# Exploring a nanobody interface on Csa5

An arginine stands out on one helix of Csa5, its long, charged side chain set among smaller polar and aliphatic neighbours. That helix is part of the site considered here on this Type I-A CRISPR-associated protein from Infirmifilum. The structures and binding effects below are all model predictions, and experiments might show otherwise.

Target sequence: MEEFESIVRVLRFFAATRNYSFLDRIGNALNPETVEVALRDALRTFSSIYDASPADEKGLKYYEYEEGRRIRLPAKPSEGEVAAFLRAVWQDVGVARRVAIMAMSVPAREER

Starting nanobody: EVQLVESGGGLVQAGGSLRLSCVASGITNKNGLRAWYRQPPGNERDWVATILGSFTDYADSVKGRFTVSRDNAKNTLYLQMNSLEPEDTATYYCWDFYHEIWGQGTLVTVSS

A model of the two together, with the target as the first chain:
């Protein structure tokens, strides 16, 4: 899937860390305004986690969600990609549901 | 049972200060991500500030005026609000990322 890939990766991060409320809010939204609020909350939360995390010697960032278990943080979505996603959602709110389902369907294991 | 309870809201004149508290009970992740949001009357809920461990971040509209902090011994999150403006009038909510719970809110009214 090439459309909105960075947004899908952030939603996968939330799925992998068992924080499902953003996915539920985005995927079950009945109107674009609800998607926009939920996405902004999700991206704000992700940005805080990303900015709080130190980079390792290779420049990679991780979030430890359980003792001894961590997940590699994806890159932050660009402002342009976020705007493009929201424009698509305003034309068809079903886009948000499809992206949320995609994020929950195949968790990406980016580290061991 | 996990609960968040906000307090410290009230009526204050523009230019004044308030300190909000959010007492958490049943929380097991003391250094986890917590945030303050606010909902102005008749408007959408807006992000205000985030704390994760020692990392803090703020919405542009409050940066330099508001300070988020945490007392882990009391399991309490604080929001120090200085140089208050009428636009800061809102119900302020505490949020815990890990447990995905909100407090019931505390009303701040800033008069001109």
């Amino acid at each position: 899937m090439e459309e909105f890939e960075s947004i899908v990766r952030v939603l996968r991060f939330f799925a992998a860390t068992r924080n499902y409320s953003f996915l539920d809010r985005i995927g079950n939204a009945l109107n674009p305004e609800t998607v926009e609020v939920a996405l902004r909350d999700a991206l704000r939360t992700f940005s805080s986690i990303y900015d709080a995390s130190p980079a390792d010697e290779k420049g990679l960032k991780y979030y430890e969600y359980e003792e001894g278990r961590r997940i590699r943080l994806p890159a932050k979505p660009s402002e342009g990609e976020v705007a493009a996603f929201l424009r698509a959602v305003w034309q068809d709110v079903g886009v948000a549901r499809r992206v949320a389902i995609m994020a929950m369907s195949v968790p990406a294991r980016e580290e061991r | 049972e996990v609960q968040l309870v906000e307090s410290g809201g009230g009526l204050v004149q523009a230019g004044g200060s308030l300190r909000l508290s959010c007492v958490a009970s049943g929380i097991t992740n003391k250094n986890g991500l917590r945030a303050w949001y606010r909902q102005p009357p008749g408007n959408e809920r807006d992000w205000v500030a985030t704390i994760l461990g020692s990392f803090t971040d703020y919405a542009d509209s409050v940066k330099g005026r508001f300070t988020v902090s945490r007392d882990n011994a009391k399991n309490t999150l604080y929001l120090q609000m200085n140089s208050l403006e009428p636009e800061d009038t809102a119900t302020y909510y505490c949020w815990d990322f890990y447990h995905e719970i909100w407090g019931q809110g505390t009303l701040v009214t800033v008069s001109s």

Numbering runs sequentially along each chain, without an antibody scheme. Every replacement is in the nanobody, and each variant is built on and compared with the current lead, initially the starting design.

## p.Phe55Ser

The p.Phe55Ser replacement is predicted to diminish binding sharply. In CDR2, Phe55 lies against target Ser48, Asp51 and Ala52. Serine offers far less surface to cover that stretch of helix, which may be why the variant cannot be placed reliably.

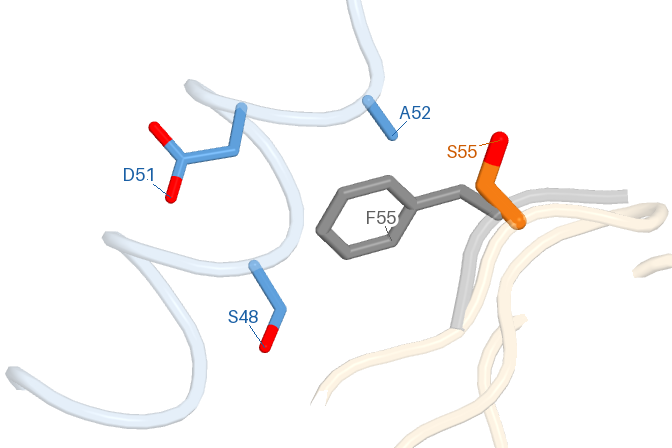
p.Phe55Ser overlaid on the earlier pose, with the old side chain gray, the new one orange, and target Ser48, Asp51 and Ala52 blue. In every panel, a dashed line is a polar contact in that particular model; a bond that most other predictions lack is treated as absent in the text.

## p.Lys30Ser

With p.Lys30Ser, predicted binding diminishes. Lys30 in CDR1 has no consistent target contact, yet the serine variant's position becomes uncertain. The contacts do not explain this result.

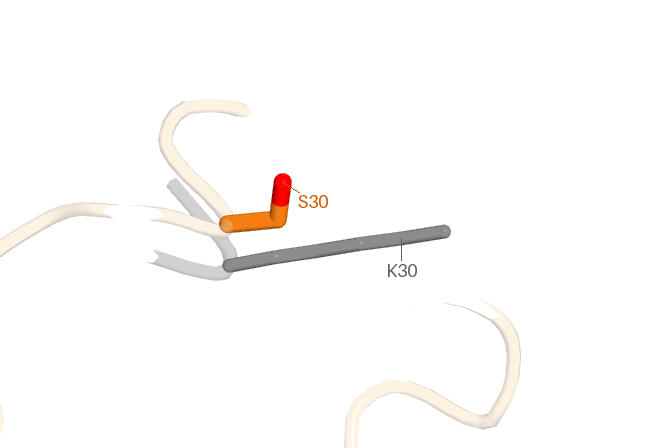
p.Lys30Ser, with no target residue near enough to draw.

## p.Phe55Leu+p.Glu100Asp

Together, p.Phe55Leu+p.Glu100Asp are predicted to diminish binding greatly. Leucine removes the CDR2 ring, while aspartate shortens a CDR3 residue that touches target Asn19 and hydrogen-bonds to Ser21 and the backbone of Tyr20 and Ser21. No dependable arrangement emerges, and either replacement could be responsible.

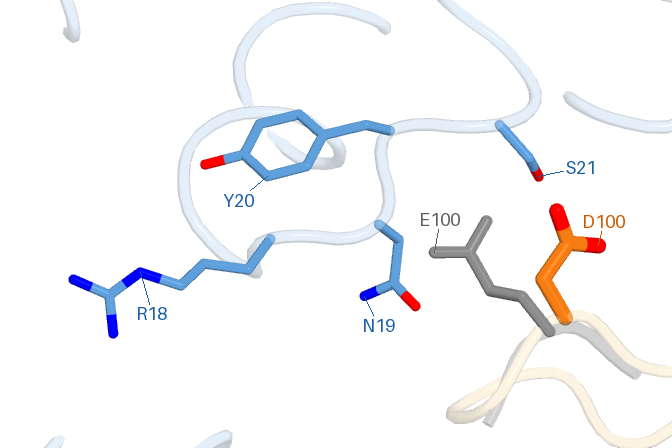
p.Glu100Asp overlaid on the earlier pose, near target Asn19, Tyr20 and Ser21.

## p.Phe55Arg

For p.Phe55Arg, the prediction is severely diminished binding. Arginine could in principle pair with target Asp51, but the complex is too uncertain to support that. A flexible, charged chain is probably a poor substitute for a flat ring against the helix.

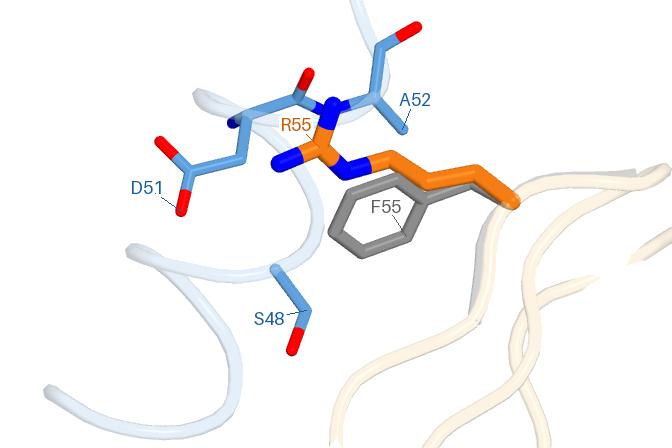
p.Phe55Arg overlaid on the earlier pose, beside target Ser48, Asp51 and Ala52.

## p.Phe55Tyr

The p.Phe55Tyr replacement is predicted to boost binding. Tyrosine keeps the contacts with target Ser48, Asp51 and Ala52, and its hydroxyl plausibly suits this partly polar patch. Elsewhere, the backbone of nanobody Phe97 gains a hydrogen bond to target Asn19. This variant becomes the current lead.

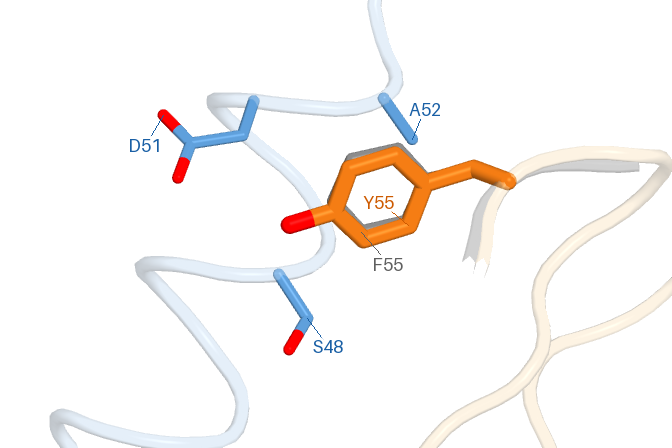
p.Phe55Tyr beside target Ser48, Asp51 and Ala52.

## p.Asp57Gly

Introducing p.Asp57Gly is predicted to diminish binding steeply. In the current lead, Asp57 of CDR2 forms a salt bridge with target Arg44. Glycine removes the charge and may loosen the backbone, and either effect could account for the poorly defined complex.

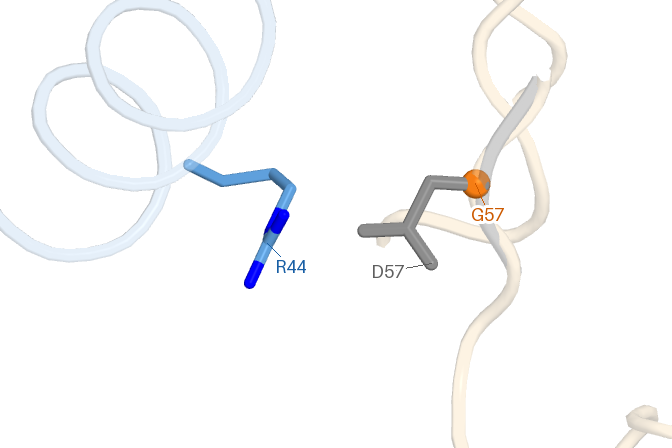
p.Asp57Gly overlaid on the earlier pose, near target Arg44.

## p.Leu33His

With p.Leu33His, modelled binding diminishes drastically. Leu33 in CDR1 rests against target Ile49, a natural pairing of aliphatic side chains. A polar imidazole probably suits that spot badly, and the variant finds no convincing placement.

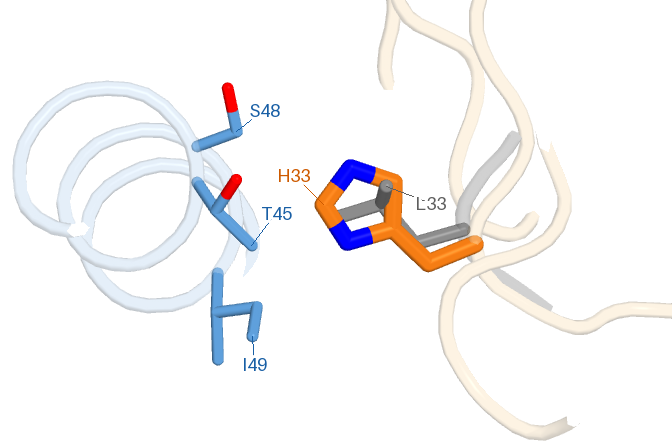
p.Leu33His near target Thr45, Ser48 and Ile49.

## p.Leu52Val+p.Glu100Asp

The combination p.Leu52Val+p.Glu100Asp is predicted to boost binding. In CDR2, Leu52 touches target Ile49 and Ala52, whereas the smaller valine meets Ser48 and Ala52. Asp100 keeps a hydrogen bond to target Ser21 but gives up glutamate's backbone bonds and Asn19 contact.

Meanwhile, nanobody Leu33 reaches target Thr45, and nanobody Phe97 reaches target Phe13. The shorter side chains may let the surfaces settle differently, though neither can be credited alone. The Asp57 salt bridge to target Arg44 disappears, so it seems dispensable in this arrangement. Both replacements join Tyr55 in the current lead.

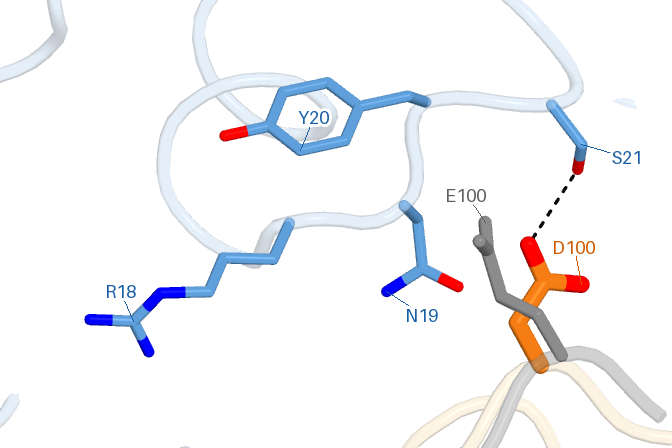
p.Glu100Asp near target Asn19, Tyr20 and Ser21.

## p.Asp100Asn

Making p.Asp100Asn is predicted to diminish binding. Asparagine touches target Asn19 but loses the hydrogen bond to Ser21. Since the two side chains are nearly the same size, this suggests that a carboxylate is the better acceptor here.

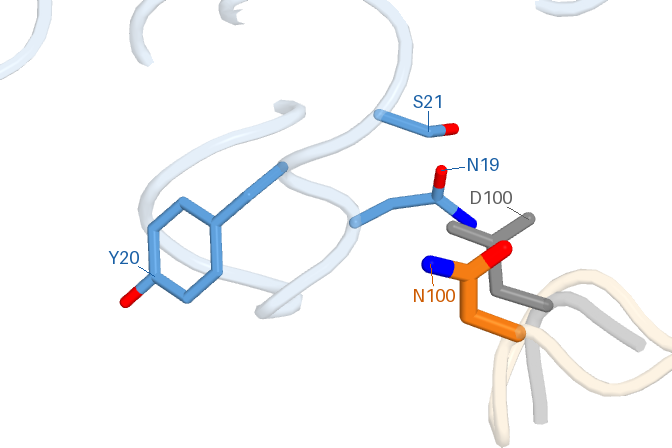
p.Asp100Asn beside target Asn19, Tyr20 and Ser21.

## p.Phe97Ser+p.Asp100Tyr

Pairing p.Phe97Ser+p.Asp100Tyr is expected to diminish binding heavily. Phe97 in CDR3 nestles among target Phe13, Phe14, Asn19, Thr45, Ile49 and Tyr63, a space serine cannot fill. Tyrosine also puts a bulky ring where Asp100 bonds to target Ser21. The complex becomes uncertain, and the two effects cannot be separated.

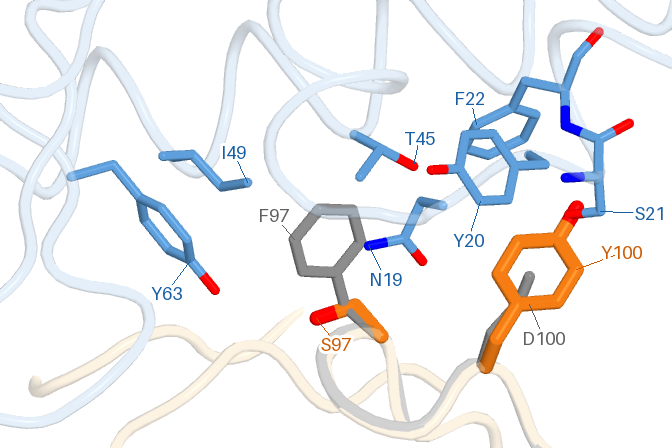
p.Phe97Ser+p.Asp100Tyr overlaid on the earlier pose, with target residues including Asn19, Ser21, Ile49 and Tyr63.

## p.Tyr55Leu

On its own, p.Tyr55Leu is predicted to diminish binding. Leucine still touches target Asp51 and Ala52 but no longer Ser48. Hydrophobicity alone appears insufficient, and a broad ring probably spans this surface better.

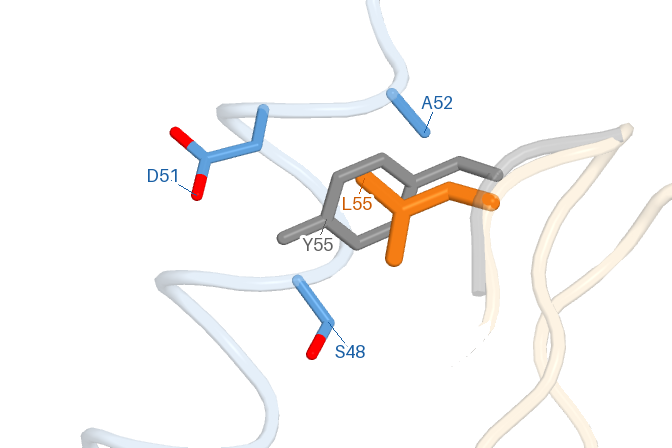
p.Tyr55Leu beside target Ser48, Asp51 and Ala52.

## p.Phe97Ile

After p.Phe97Ile, computed binding diminishes sharply. Isoleucine is hydrophobic, but it is shorter than phenylalanine and branches near the backbone. It probably cannot reproduce the ring's fit among target Phe13, Phe14 and Tyr63, and the nanobody's placement becomes unreliable.

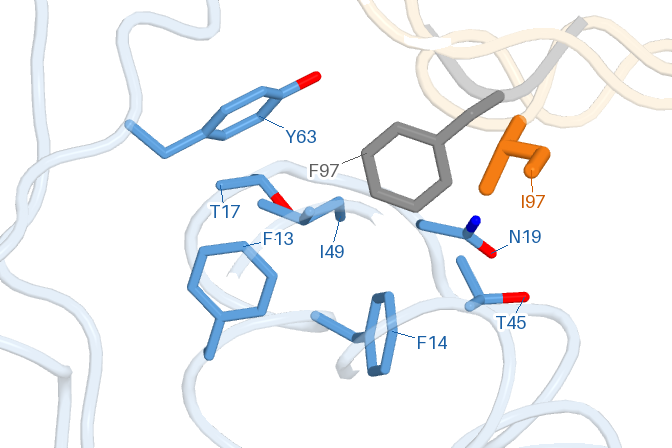
p.Phe97Ile with target residues including Phe13, Phe14, Ile49 and Tyr63.

## p.Asn29Trp+p.Trp95Thr

The p.Asn29Trp+p.Trp95Thr variant is predicted to diminish binding greatly. Asn29 in CDR1 only grazes target Tyr63, Glu64 and Tyr65, while Trp95 in CDR3 lies against target Phe22 and Thr45. Added bulk at the first position, a cavity at the second, or both could explain why no clear binding mode remains.

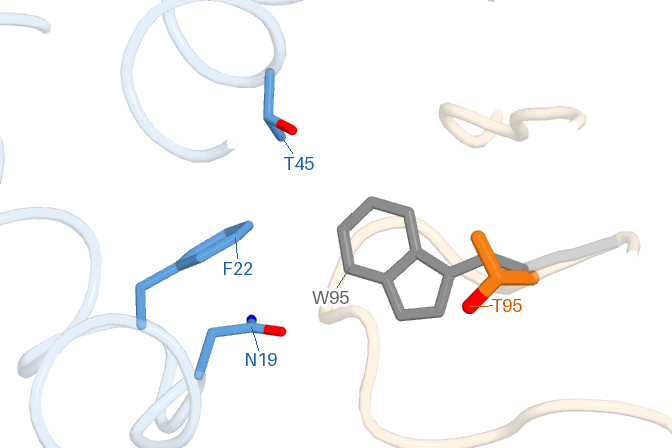
p.Trp95Thr overlaid on the earlier pose, near target Asn19, Phe22 and Thr45.

## p.Tyr55Asn+p.Asp100Glu

With p.Tyr55Asn+p.Asp100Glu, predicted binding diminishes by a wide margin. Asn55 retains only the contact with target Ala52. Glu100 recovers its original interactions with target Asn19, Tyr20 and Ser21, but the Phe97 backbone loses its bond to target Asn19. Earlier leads tolerate glutamate, so the missing ring is the likelier cause, although this pair does not isolate it.

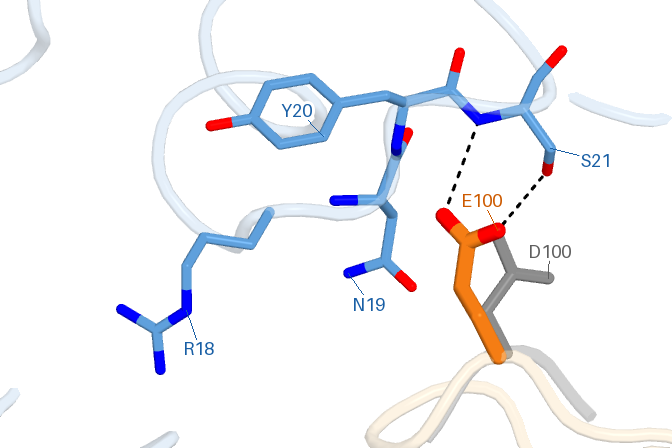
p.Asp100Glu near target Asn19, Tyr20 and Ser21.

## p.Phe97Met

The p.Phe97Met replacement is predicted to diminish binding. Methionine holds on to target Phe14, Thr45, Ile49 and Tyr63, but loses Phe13 and Asn19, including the backbone hydrogen bond. The penalty is smaller than with isoleucine, perhaps because a longer, flexible chain can partly fill the ring's space.

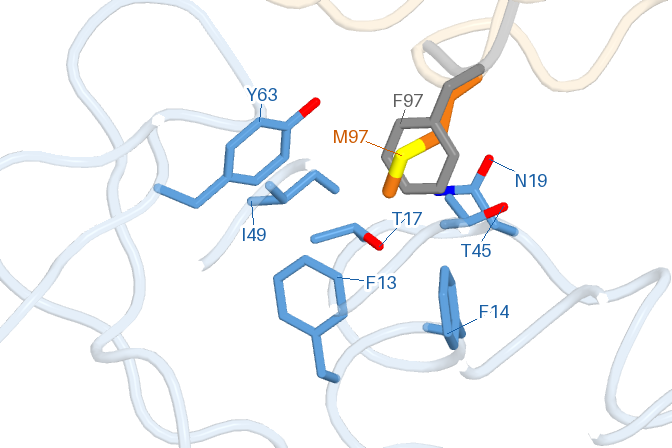
p.Phe97Met with target residues including Phe13, Phe14, Asn19 and Tyr63.

## p.Thr50Asn

For p.Thr50Asn, the prediction is boosted binding. Thr50 in CDR2 only brushes target Ser48 in the current lead. Asparagine sits against that serine and hydrogen-bonds both to it and to the backbone of target Arg44. Its amide seems to have the reach and polarity to engage this helix, and the replacement is kept.

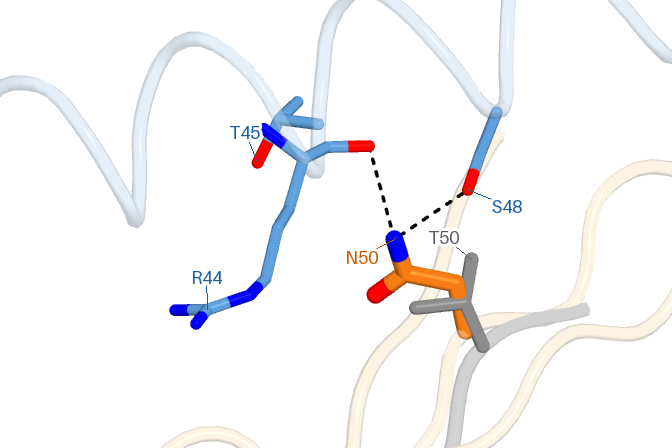
p.Thr50Asn beside target Arg44, Thr45 and Ser48.

## The resulting design

The best design overall carries p.Thr50Asn+p.Leu52Val+p.Phe55Tyr+p.Glu100Asp. It is predicted to boost binding greatly over the start, with a confidently modelled interface.

Final nanobody: EVQLVESGGGLVQAGGSLRLSCVASGITNKNGLRAWYRQPPGNERDWVANIVGSYTDYADSVKGRFTVSRDNAKNTLYLQMNSLEPEDTATYYCWDFYHDIWGQGTLVTVSS

In this complex, Tyr55 also hydrogen-bonds to target Asp51, and Asp100 bonds to both the side chain and backbone of target Ser21. Nanobody Tyr98 lies against target Tyr65 and bonds to its backbone, while framework Tyr37 and Trp47 meet target Asp41 and Arg44, respectively.

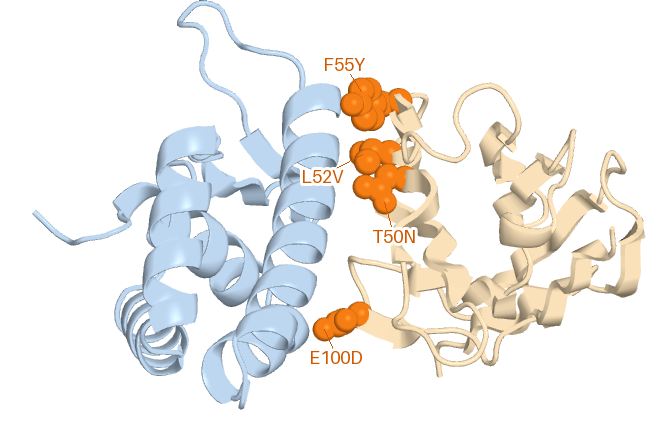
The whole final complex, with the target pale blue, the nanobody pale orange, and side chains that differ from the start as orange spheres.

## What this target wants from a binder

The predictions favor aromatic rings at two nanobody positions: phenylalanine at 97, in the hollow lined by target Phe13, Phe14, Ile49 and Tyr63, and tyrosine at 55, across target Ser48, Asp51 and Ala52. Nonpolar support comes from Leu33 against target Thr45 and Ile49, and from Trp95 against target Phe22 and Thr45, though Trp95 is never tested alone.

For polar contacts, they favor asparagine at 50, bonding to target Ser48 and the Arg44 backbone, and a carboxylate at 100 for target Ser21. Asp100 and the compact Val52 are supported as a pair.

They argue against non-aromatic side chains at 55 or 97, histidine at 33 and a neutral amide at 100. Serine at 30 and glycine at 57 are also disfavored, even though neither Lys30 nor Asp57 makes a steady target contact in the final model.